# Mutating an antibody Fv against an ABM domain-containing protein

The target was an ABM domain-containing protein from Dermatophilaceae.

Target sequence: MTSFYAEFTAAAGREDDCARLVADYTQATRAEEGCVVFEPYVERDRPRRYFIYEVYEDDQAFADHVASPHGVQFNEQLGDVIEEDASRLKFLDRPPLND

Starting Fv, numbered sequentially along each chain: VH: EVQLVESGGGLVQPGGSLRLSCAASGFPSSSRKMHWVRQAPGKGLEWVAYIKTSLDSTSYADSVKGRFTISADTSKNTAYLQMNSLRAEDTAVYYCARHVLELGLLRMYWGQGTLVTVSS VL: DIQMTQSPSSLSASVGDRVTITCRASQSVDNELAWYQQKPGKAPKLLIYSTDTLDSGVPSRFSGSRSGTDFTLTISSLQPEDFATYYCQQHYDTPLTFGQGTKVEIK

Backbone model:
């Protein structure tokens, strides 16, 4: 399983654009056969600050997601409406949990 | 297939001006984001300026602030660096550079560089 | 501004040696650290981006790793063509900042 979270901050004045991009992307990504989890959130005290938890079946499923038409489009369009150059990904491993 | 090509370098006297161009081609989107980076002879790399046209945002290194202006013409896929009040310490190879997402990660592409020499 | 402190400033090694170069960020840059190789008279060549992702066409003897704000470039078996200066660069925040460089000389 390939797990990570993405973080970015909607630019001031672009909040609605960013929300619409994330909503459309969520619908398209959840329809991917290899997508296990795609859960967007905003921080309660900083609602322009996004956190998206994502899990894909394997590295190939993640590569297919990134290369998809909706993946390419989202990453290009997101870069125009966020403070960062692009979303920032932090890849995750499971801690030891006795299983 | 992605390409950045700098031009406009040359020899100029102290106090003079030059305008550098960076033509982009083969990128997934127009030239909305661009960095300029320079390297003085025998020295390391120094970031100079950044533009993000979608947010009307520019930023500059302290060493060039007030003297250099970055701009872009997205219809021509070209970024510019207007350099005024040039000093000997501005002598460098100037590179334009741009991030592109590859497999969800930022990769920076560079041009070949253009030499600016500021000398009497 | 995020300062990048690179060490050593130079080193000499023999063909086949394992070489390591380190770069410390003055604050967190997450995984947004790149490594470049530069030969005299040439533009910097990207080797590694996002800490440990090899750029296309870069030999597998190059690798990157991270521990907190400390980043390492490793050349597992130095080759004659690896004589160059190496730079780290954070791409987390503007101004983008670079390490001062490490000159690798072949004994």

Every structure and binding outcome here was computed, and nothing was measured.

## Heavy-chain Ser54Gly, Leu101Phe, Leu103Val and Leu105Phe

Heavy-chain Ser54 hydrogen-bonded to the backbone of target Asp80, and Leu101 lay against target Asn75 and Ala86. Heavy-chain Leu103 grazed target Phe62 and Val66, while Leu105 brushed target Phe91.

Mutating all four presumably made the binder inferior to the starting design. The variant could not be placed reliably on the target, so no contacts explained the loss, and the starting design was kept.

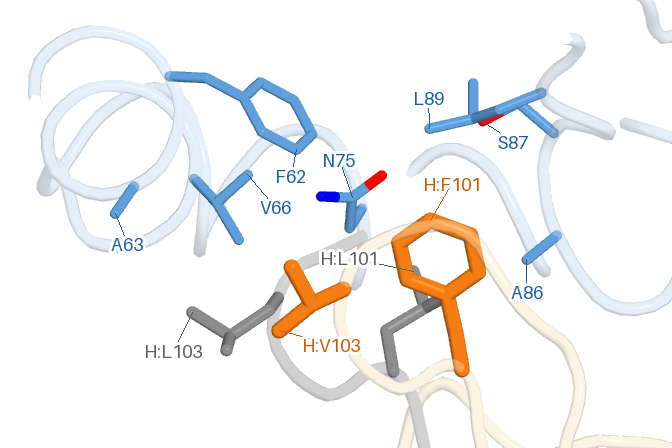
Heavy-chain Leu101Phe and Leu103Val near target Phe62, Val66, Asn75 and Ala86, with old side chains gray, new ones orange and target residues blue. Each close-up shows one of several predicted models, with close polar atoms joined by dashes; the discussion ignores those that don't recur across predictions.

## Heavy-chain Gly104Leu

Heavy-chain Gly104, in CDR-H3, made only glancing contact with target Val66 and Leu89.

The Gly104Leu variant was predicted to bind far more tightly and became the best design so far. The leucine packed against target Phe62 and Val66, probably covering a hydrophobic patch that glycine, with no side chain, had left open. Heavy-chain Arg32 also gained hydrogen bonds to the backbone of target Asn75 and Asp85, while heavy-chain Lys33 and Tyr50 lost bonds to that aspartate.

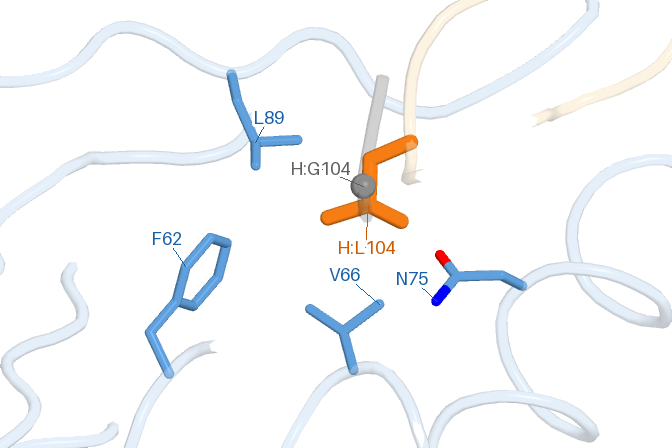
Heavy-chain Gly104Leu with target Phe62, Val66, Asn75 and Leu89.

## Heavy-chain Ser31Gly and Ser54Asn, light-chain Asp30Glu

Heavy-chain Ser31 and Ser54 both rested on target Asp80, with Ser54 also hydrogen-bonding to it and to target Arg14. Light-chain Asp30 formed a salt bridge with target Lys90.

Predicted affinity was maintained, and the mutations were not adopted. Heavy-chain Asn54 kept the Asp80 contacts but not the Arg14 bond, Gly31 only skimmed the target, and light-chain Glu30 touched Lys90 without a salt bridge. New contacts, including a salt bridge from heavy-chain Lys52 to target Asp85, may have offset these losses.

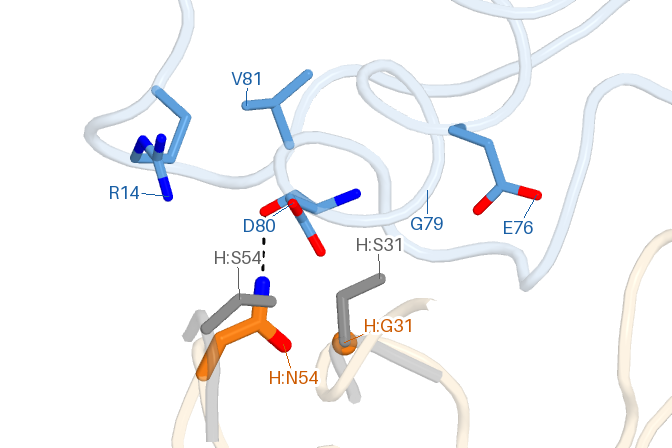
Heavy-chain Ser54Asn and Ser31Gly near target Arg14, Gly79 and Asp80.

## Heavy-chain Ser31Asp, Arg32Tyr and Ser54Asp, light-chain Tyr92Asp

Heavy-chain Ser31 and Ser54 flanked target Asp80, while Arg32 paired with target Glu76 and bonded to the backbone of target Asn75 and Asp85. Light-chain Tyr92 lay against target Arg88.

This set greatly impaired predicted binding and was dropped. Heavy-chain Tyr32 retained only packing on Asp85, and Asp54 put a negative charge beside Asp80. Light-chain Asp92 gained a salt bridge to Arg88, but light-chain Glu32 lost its own. Removing a positive charge and adding negative ones probably suited this acidic stretch of the target poorly.

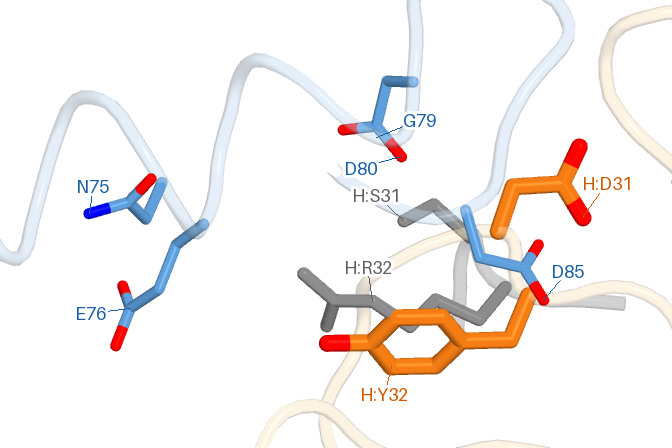
Heavy-chain Arg32Tyr and Ser31Asp near target Asn75, Glu76, Asp80 and Asp85.

## Heavy-chain Ser31Gly, Thr53Pro and Asp56Gly

Heavy-chain Ser31 sat against target Asp80, whereas Thr53 and Asp56, in CDR-H2, had no lasting contact with the target.

Together, the mutations made the Fv bind better in the predictions, and all three were carried forward. Heavy-chain Gly31 only brushed Asp80, and Pro53 and Gly56 stayed clear of the target. However, heavy-chain Ser29 now hydrogen-bonded to Asp80, and Lys52 formed a salt bridge with target Asp85. Altered loop shape or reduced negative charge may have helped, though no mutation could be credited individually.

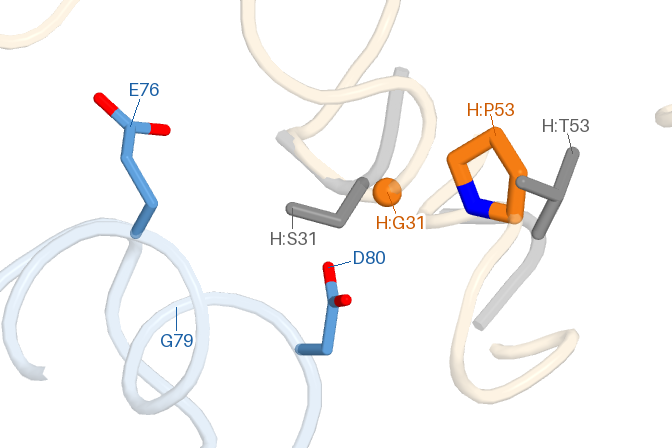
Heavy-chain Ser31Gly and Thr53Pro with target Glu76, Gly79 and Asp80.

## Light-chain His91Ser

Light-chain His91, in CDR-L3, only just reached target Arg88.

His91Ser presumably left binding on par with the best design so far, and it was set aside. Serine's contact was equally faint, suggesting that this position contributed little directly, although heavy-chain His99 regained a hydrogen bond to target Asp85.

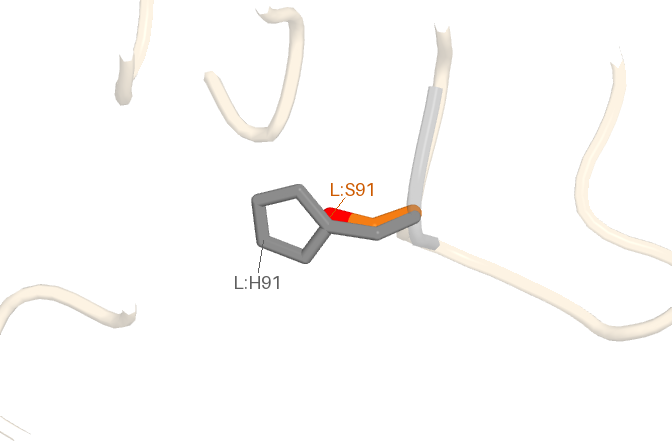
Light-chain His91Ser, with no target residue close enough to be drawn.

## Heavy-chain Ser29His, Lys52Tyr and Leu55Met

Heavy-chain Ser29 hydrogen-bonded to target Asp80, and Leu55 rested on target Ala11. Heavy-chain Lys52 bonded to the backbone of target Gly79 and Glu84 and paired with target Asp85.

The variant was expected to bind far less tightly and was not kept. Heavy-chain Met55 still touched Ala11, but His29 lost contact. Heavy-chain Tyr52 reached the backbone of target Gly79 and Ile82 but could not supply a salt bridge, and heavy-chain Arg32 and Lys33 lost contacts with Asp85. A weakened hold on that aspartate was a plausible cause.

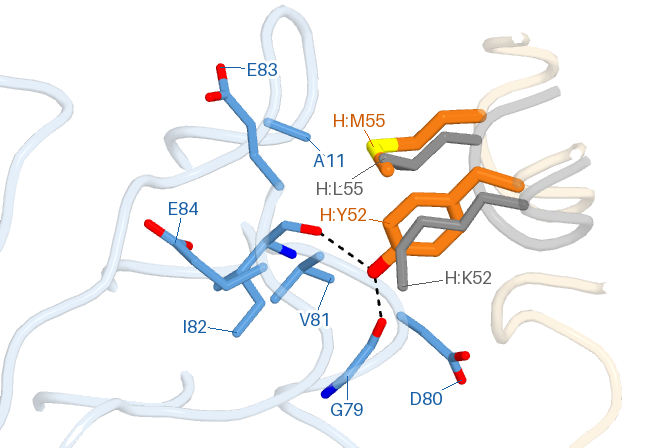
Heavy-chain Lys52Tyr and Leu55Met near target Ala11, Gly79, Ile82 and Glu83.

## Heavy-chain Ser30Gly, His99Ala and Met108Pro, light-chain His91Ser

Heavy-chain Ser30 and Met108 had no persistent target contacts. Heavy-chain His99 grazed target Asp85, and light-chain His91 grazed target Arg88.

Predicted affinity increased, and all four mutations entered the best design so far. None made a new contact, so the interface did not explain the gain. Because light-chain His91Ser had been neutral alone, the heavy-chain changes may have been involved, perhaps through loop conformation.

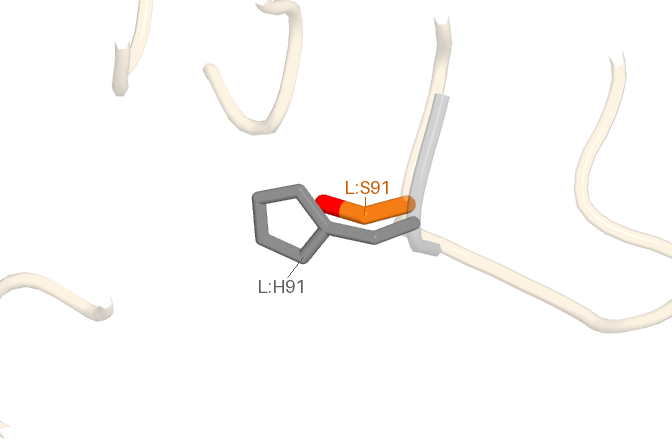
Light-chain His91Ser, shown without target residues because none lies near enough.

## Light-chain Asp30Tyr

Light-chain Asp30, in CDR-L1, formed a salt bridge with target Lys90.

Asp30Tyr did not appreciably move predicted binding, so the aspartate stayed. Tyrosine packed against the lysine instead, suggesting that the charge pair was dispensable or that packing could replace it.

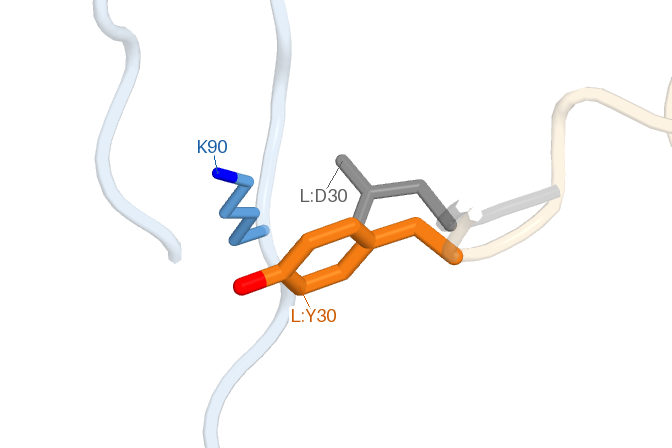
Light-chain Asp30Tyr beside target Lys90.

## Heavy-chain Gly31Arg, Arg32Asn and Leu104Arg

Heavy-chain Gly31 skimmed target Asp80, Arg32 engaged target Asn75, Glu76 and Asp85, and Leu104 covered target Phe62, Val66 and Asn75.

These mutations made modelled binding much worse and were discarded. Heavy-chain Arg31 lay against target Gly79 and Asp80, but Asn32 kept only packing on Asp85. Heavy-chain Arg104 hydrogen-bonded to target Asn75 and Ser87 while leaving Phe62. Both the lost polar network at position 32 and the charge on a hydrophobic patch could have hurt.

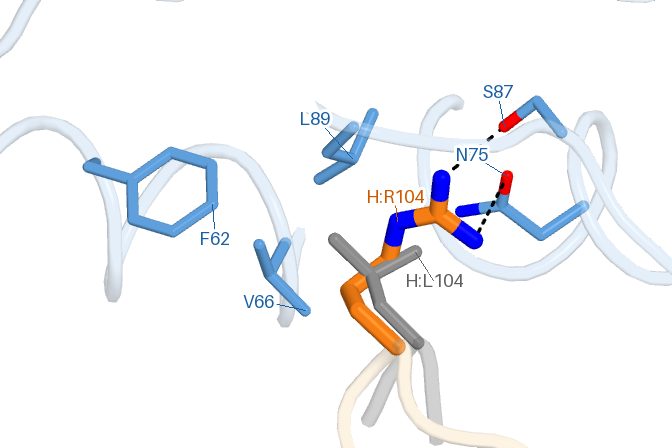
Heavy-chain Leu104Arg among target Phe62, Val66, Asn75, Ser87 and Leu89.

## Heavy-chain Ser29Tyr, Gly31Tyr, Lys52Pro and Leu106Tyr

Heavy-chain Ser29 and Gly31 lightly touched target Asp80. Heavy-chain Lys52 bound target Gly79, Glu84 and Asp85, and Leu106 rested on target Asp85 and Ala86.

This combination presumably made a far inferior binder, and it was abandoned. No dependable bound arrangement emerged, leaving the cause uncertain. Proline cannot supply lysine's charge or hydrogen bonds, and the bulky tyrosines may have crowded the interface.

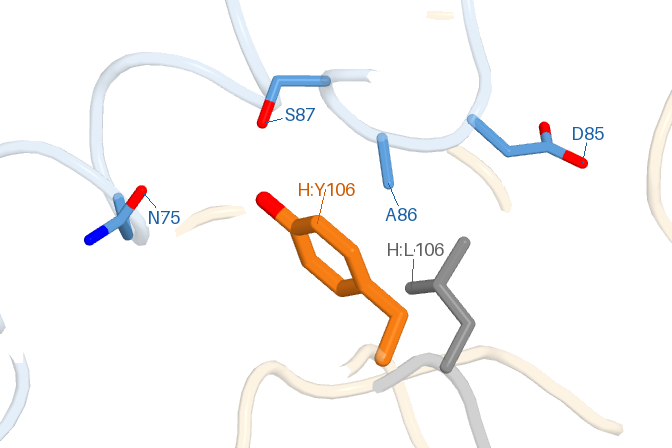
Heavy-chain Leu106Tyr near target Asn75, Asp85, Ala86 and Ser87.

## Heavy-chain Arg32Asn, Lys33Asn and Leu104Met

Heavy-chain Arg32 and Lys33 both held target Asp85, with Arg32 also pairing with target Glu76. Heavy-chain Leu104 lay on target Phe62, Val66 and Asn75.

The variant was predicted to bind much less tightly and was not retained. Heavy-chain Asn33 hydrogen-bonded to Asp85, but Asn32 disengaged and Lys52 lost its salt bridge. Heavy-chain Met104 contacted target Leu89 in place of Phe62. Losing positive charge beside the acidic surface probably contributed.

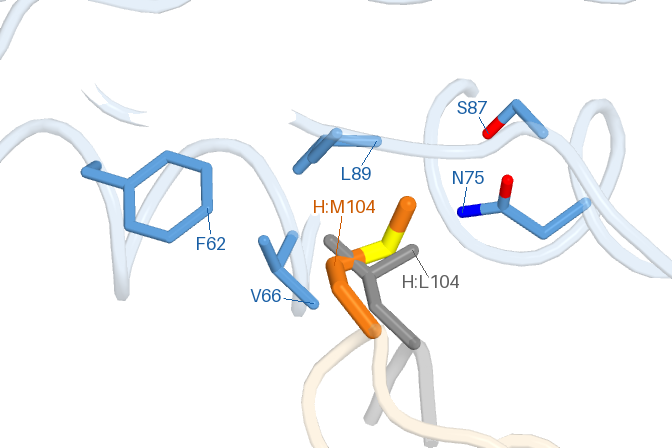
Heavy-chain Leu104Met with target Phe62, Val66, Asn75 and Leu89.

## Heavy-chain Leu103Met

Heavy-chain Leu103 made marginal contact with target Val66.

Computed affinity was essentially unchanged, and leucine was kept. Methionine packed more fully against Val66, but extra contact at this apparently peripheral position seemed to add little.

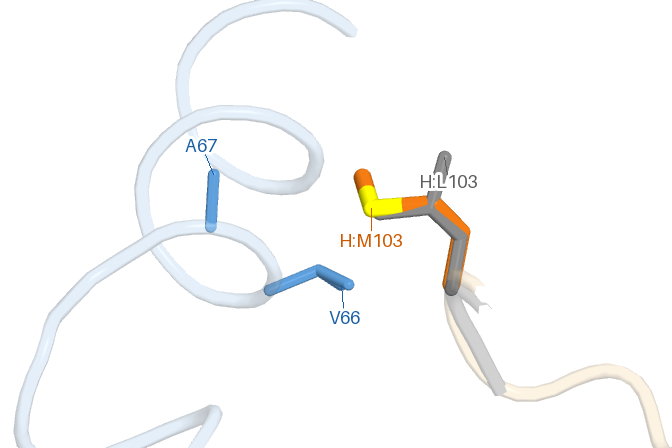
Heavy-chain Leu103Met beside target Val66 and Ala67.

## Heavy-chain Lys52Arg

Heavy-chain Lys52 donated hydrogen bonds to the backbone of target Gly79 and Glu84 and formed a salt bridge with target Asp85.

Lys52Arg impaired predicted binding, so lysine remained. Arginine preserved those interactions and added backbone bonds to target Ile82 and Glu83, so the contacts did not account for the loss. Lysine's compact charged tip may have fitted this loop better than arginine's broad, flat one.

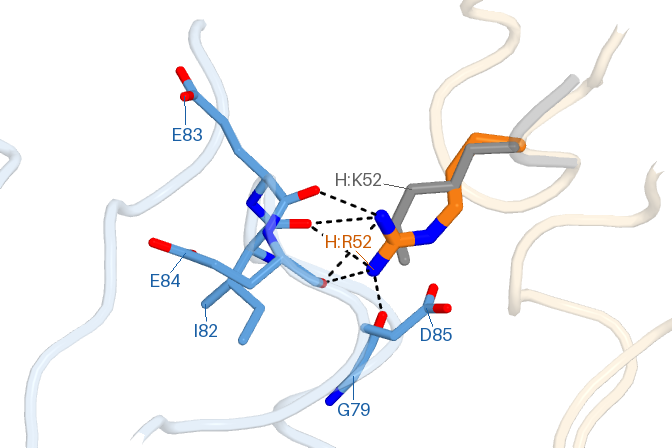
Heavy-chain Lys52Arg with target Gly79, Ile82, Glu83, Glu84 and Asp85.

## Heavy-chain Ser29Asn, Gly31Ala and Leu103Asn, light-chain Tyr92Leu

Heavy-chain Ser29 and Gly31 brushed target Asp80, and Leu103 brushed target Val66. Light-chain Tyr92 packed against target Arg88 and hydrogen-bonded to it through its own backbone.

The set made the Fv bind worse in the predictions and was dropped. Light-chain Leu92 preserved both interactions, heavy-chain Ala31 pressed on Asp80, and Asn103 lost contact. Heavy-chain Arg32 and Ser54 lost hydrogen bonds to target Asn75 and Arg14, respectively, hinting at an unfavorable shift in the loops.

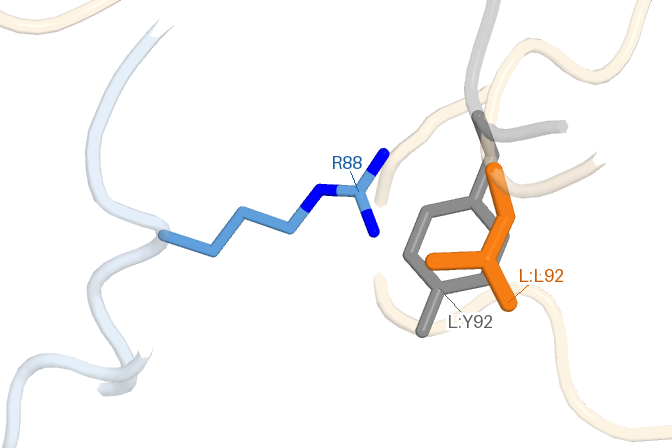
Light-chain Tyr92Leu beside target Arg88.

## Heavy-chain Arg32His, Lys52Asn and Leu104Arg, light-chain Ser91Thr

Heavy-chain Arg32 and Lys52 formed salt bridges with target Glu76 and Asp85, respectively, and Leu104 covered target Phe62, Val66 and Asn75. Light-chain Ser91 grazed target Arg88.

Binding was presumably far inferior to that of the best design so far, which stood. Heavy-chain His32 and Asn52 scarcely reached the target, Arg104 bonded to target Ser87 but left Phe62, and light-chain Thr91 lost contact. Disturbing the charged and hydrophobic anchors together probably explained the drop.

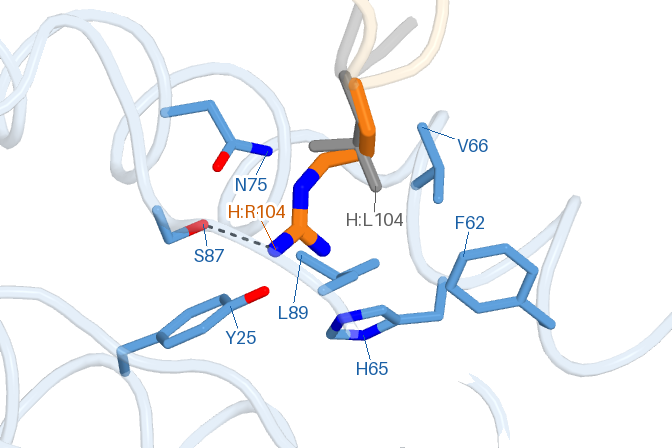
Heavy-chain Leu104Arg near target Phe62, Val66, Ser87 and Leu89.

## Heavy-chain Arg32Met, Ser54Asp and Leu104Thr, light-chain Tyr92Leu

Heavy-chain Arg32 engaged target Asn75, Glu76 and Asp85, Ser54 bonded to target Arg14 and Asp80, and Leu104 covered target Phe62 and Val66. Light-chain Tyr92 lay against target Arg88.

The variant was expected to bind less tightly and was not adopted. Light-chain Leu92 again kept its contacts. However, heavy-chain Met32 made no polar bonds, Asp54 faced the like-charged Asp80, Thr104 missed Phe62, and Lys52 lost its salt bridge. Any of these could have contributed.

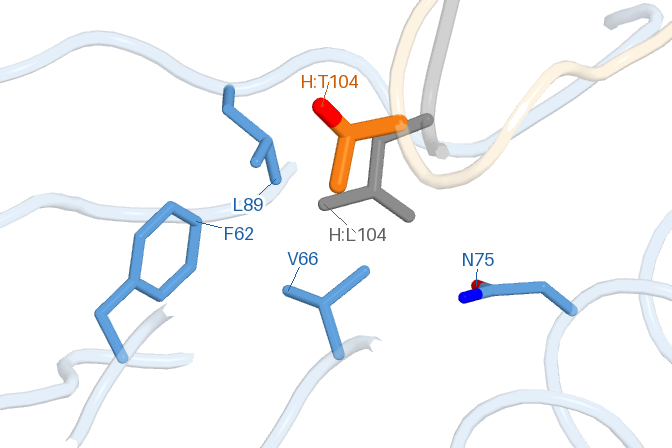
Heavy-chain Leu104Thr with target Phe62, Val66, Asn75 and Leu89.

## What the predictions favor against this target

The best design overall carried heavy-chain Ser30Gly, Ser31Gly, Thr53Pro, Asp56Gly, His99Ala, Gly104Leu and Met108Pro, plus light-chain His91Ser. It had a confidently modelled interface and was predicted to bind far better than the starting Fv.

Final sequence: VH: EVQLVESGGGLVQPGGSLRLSCAASGFPSGGRKMHWVRQAPGKGLEWVAYIKPSLGSTSYADSVKGRFTISADTSKNTAYLQMNSLRAEDTAVYYCARAVLELLLLRPYWGQGTLVTVSS VL: DIQMTQSPSSLSASVGDRVTITCRASQSVDNELAWYQQKPGKAPKLLIYSTDTLDSGVPSRFSGSRSGTDFTLTISSLQPEDFATYYCQQSYDTPLTFGQGTKVEIK

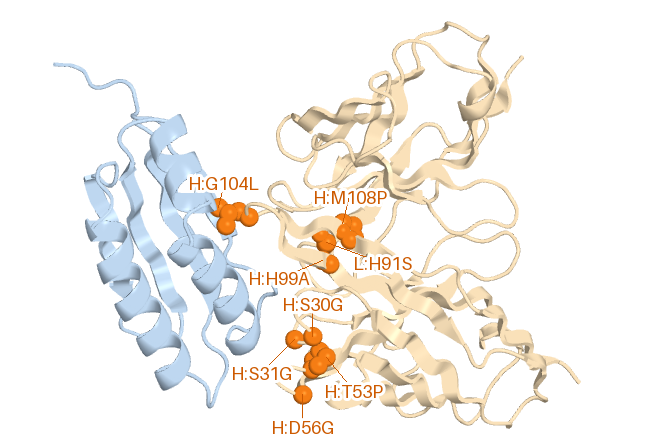
The final complex, with the target pale blue, the binder pale orange and side chains that differ from the start as orange spheres.

The predictions most clearly favor leucine at heavy-chain 104, covering target Phe62 and Val66, with heavy-chain Leu101 and Leu106 packing around target Ala86. They also favor positive side chains facing the acidic stretch from target Glu76 to Asp85. Heavy-chain 52 preferred lysine even over arginine. Every design that replaced heavy-chain Arg32, Lys33 or Leu104 fared worse, though those replacements always came with other mutations.

Beside target Asp80, heavy-chain 54 appears to suit a small, neutral hydrogen-bonding residue such as serine or asparagine. Light-chain Asp30, Glu32 and Tyr92 meet target Lys90 and Arg88, although light-chain 30 tolerated tyrosine.

The predictions argue against adding negative charge near target Asp80, stripping positive charge from around target Glu76 and Asp85, or placing polar side chains on the target's Phe62 patch. Extra contacts alone did not guarantee better predicted binding.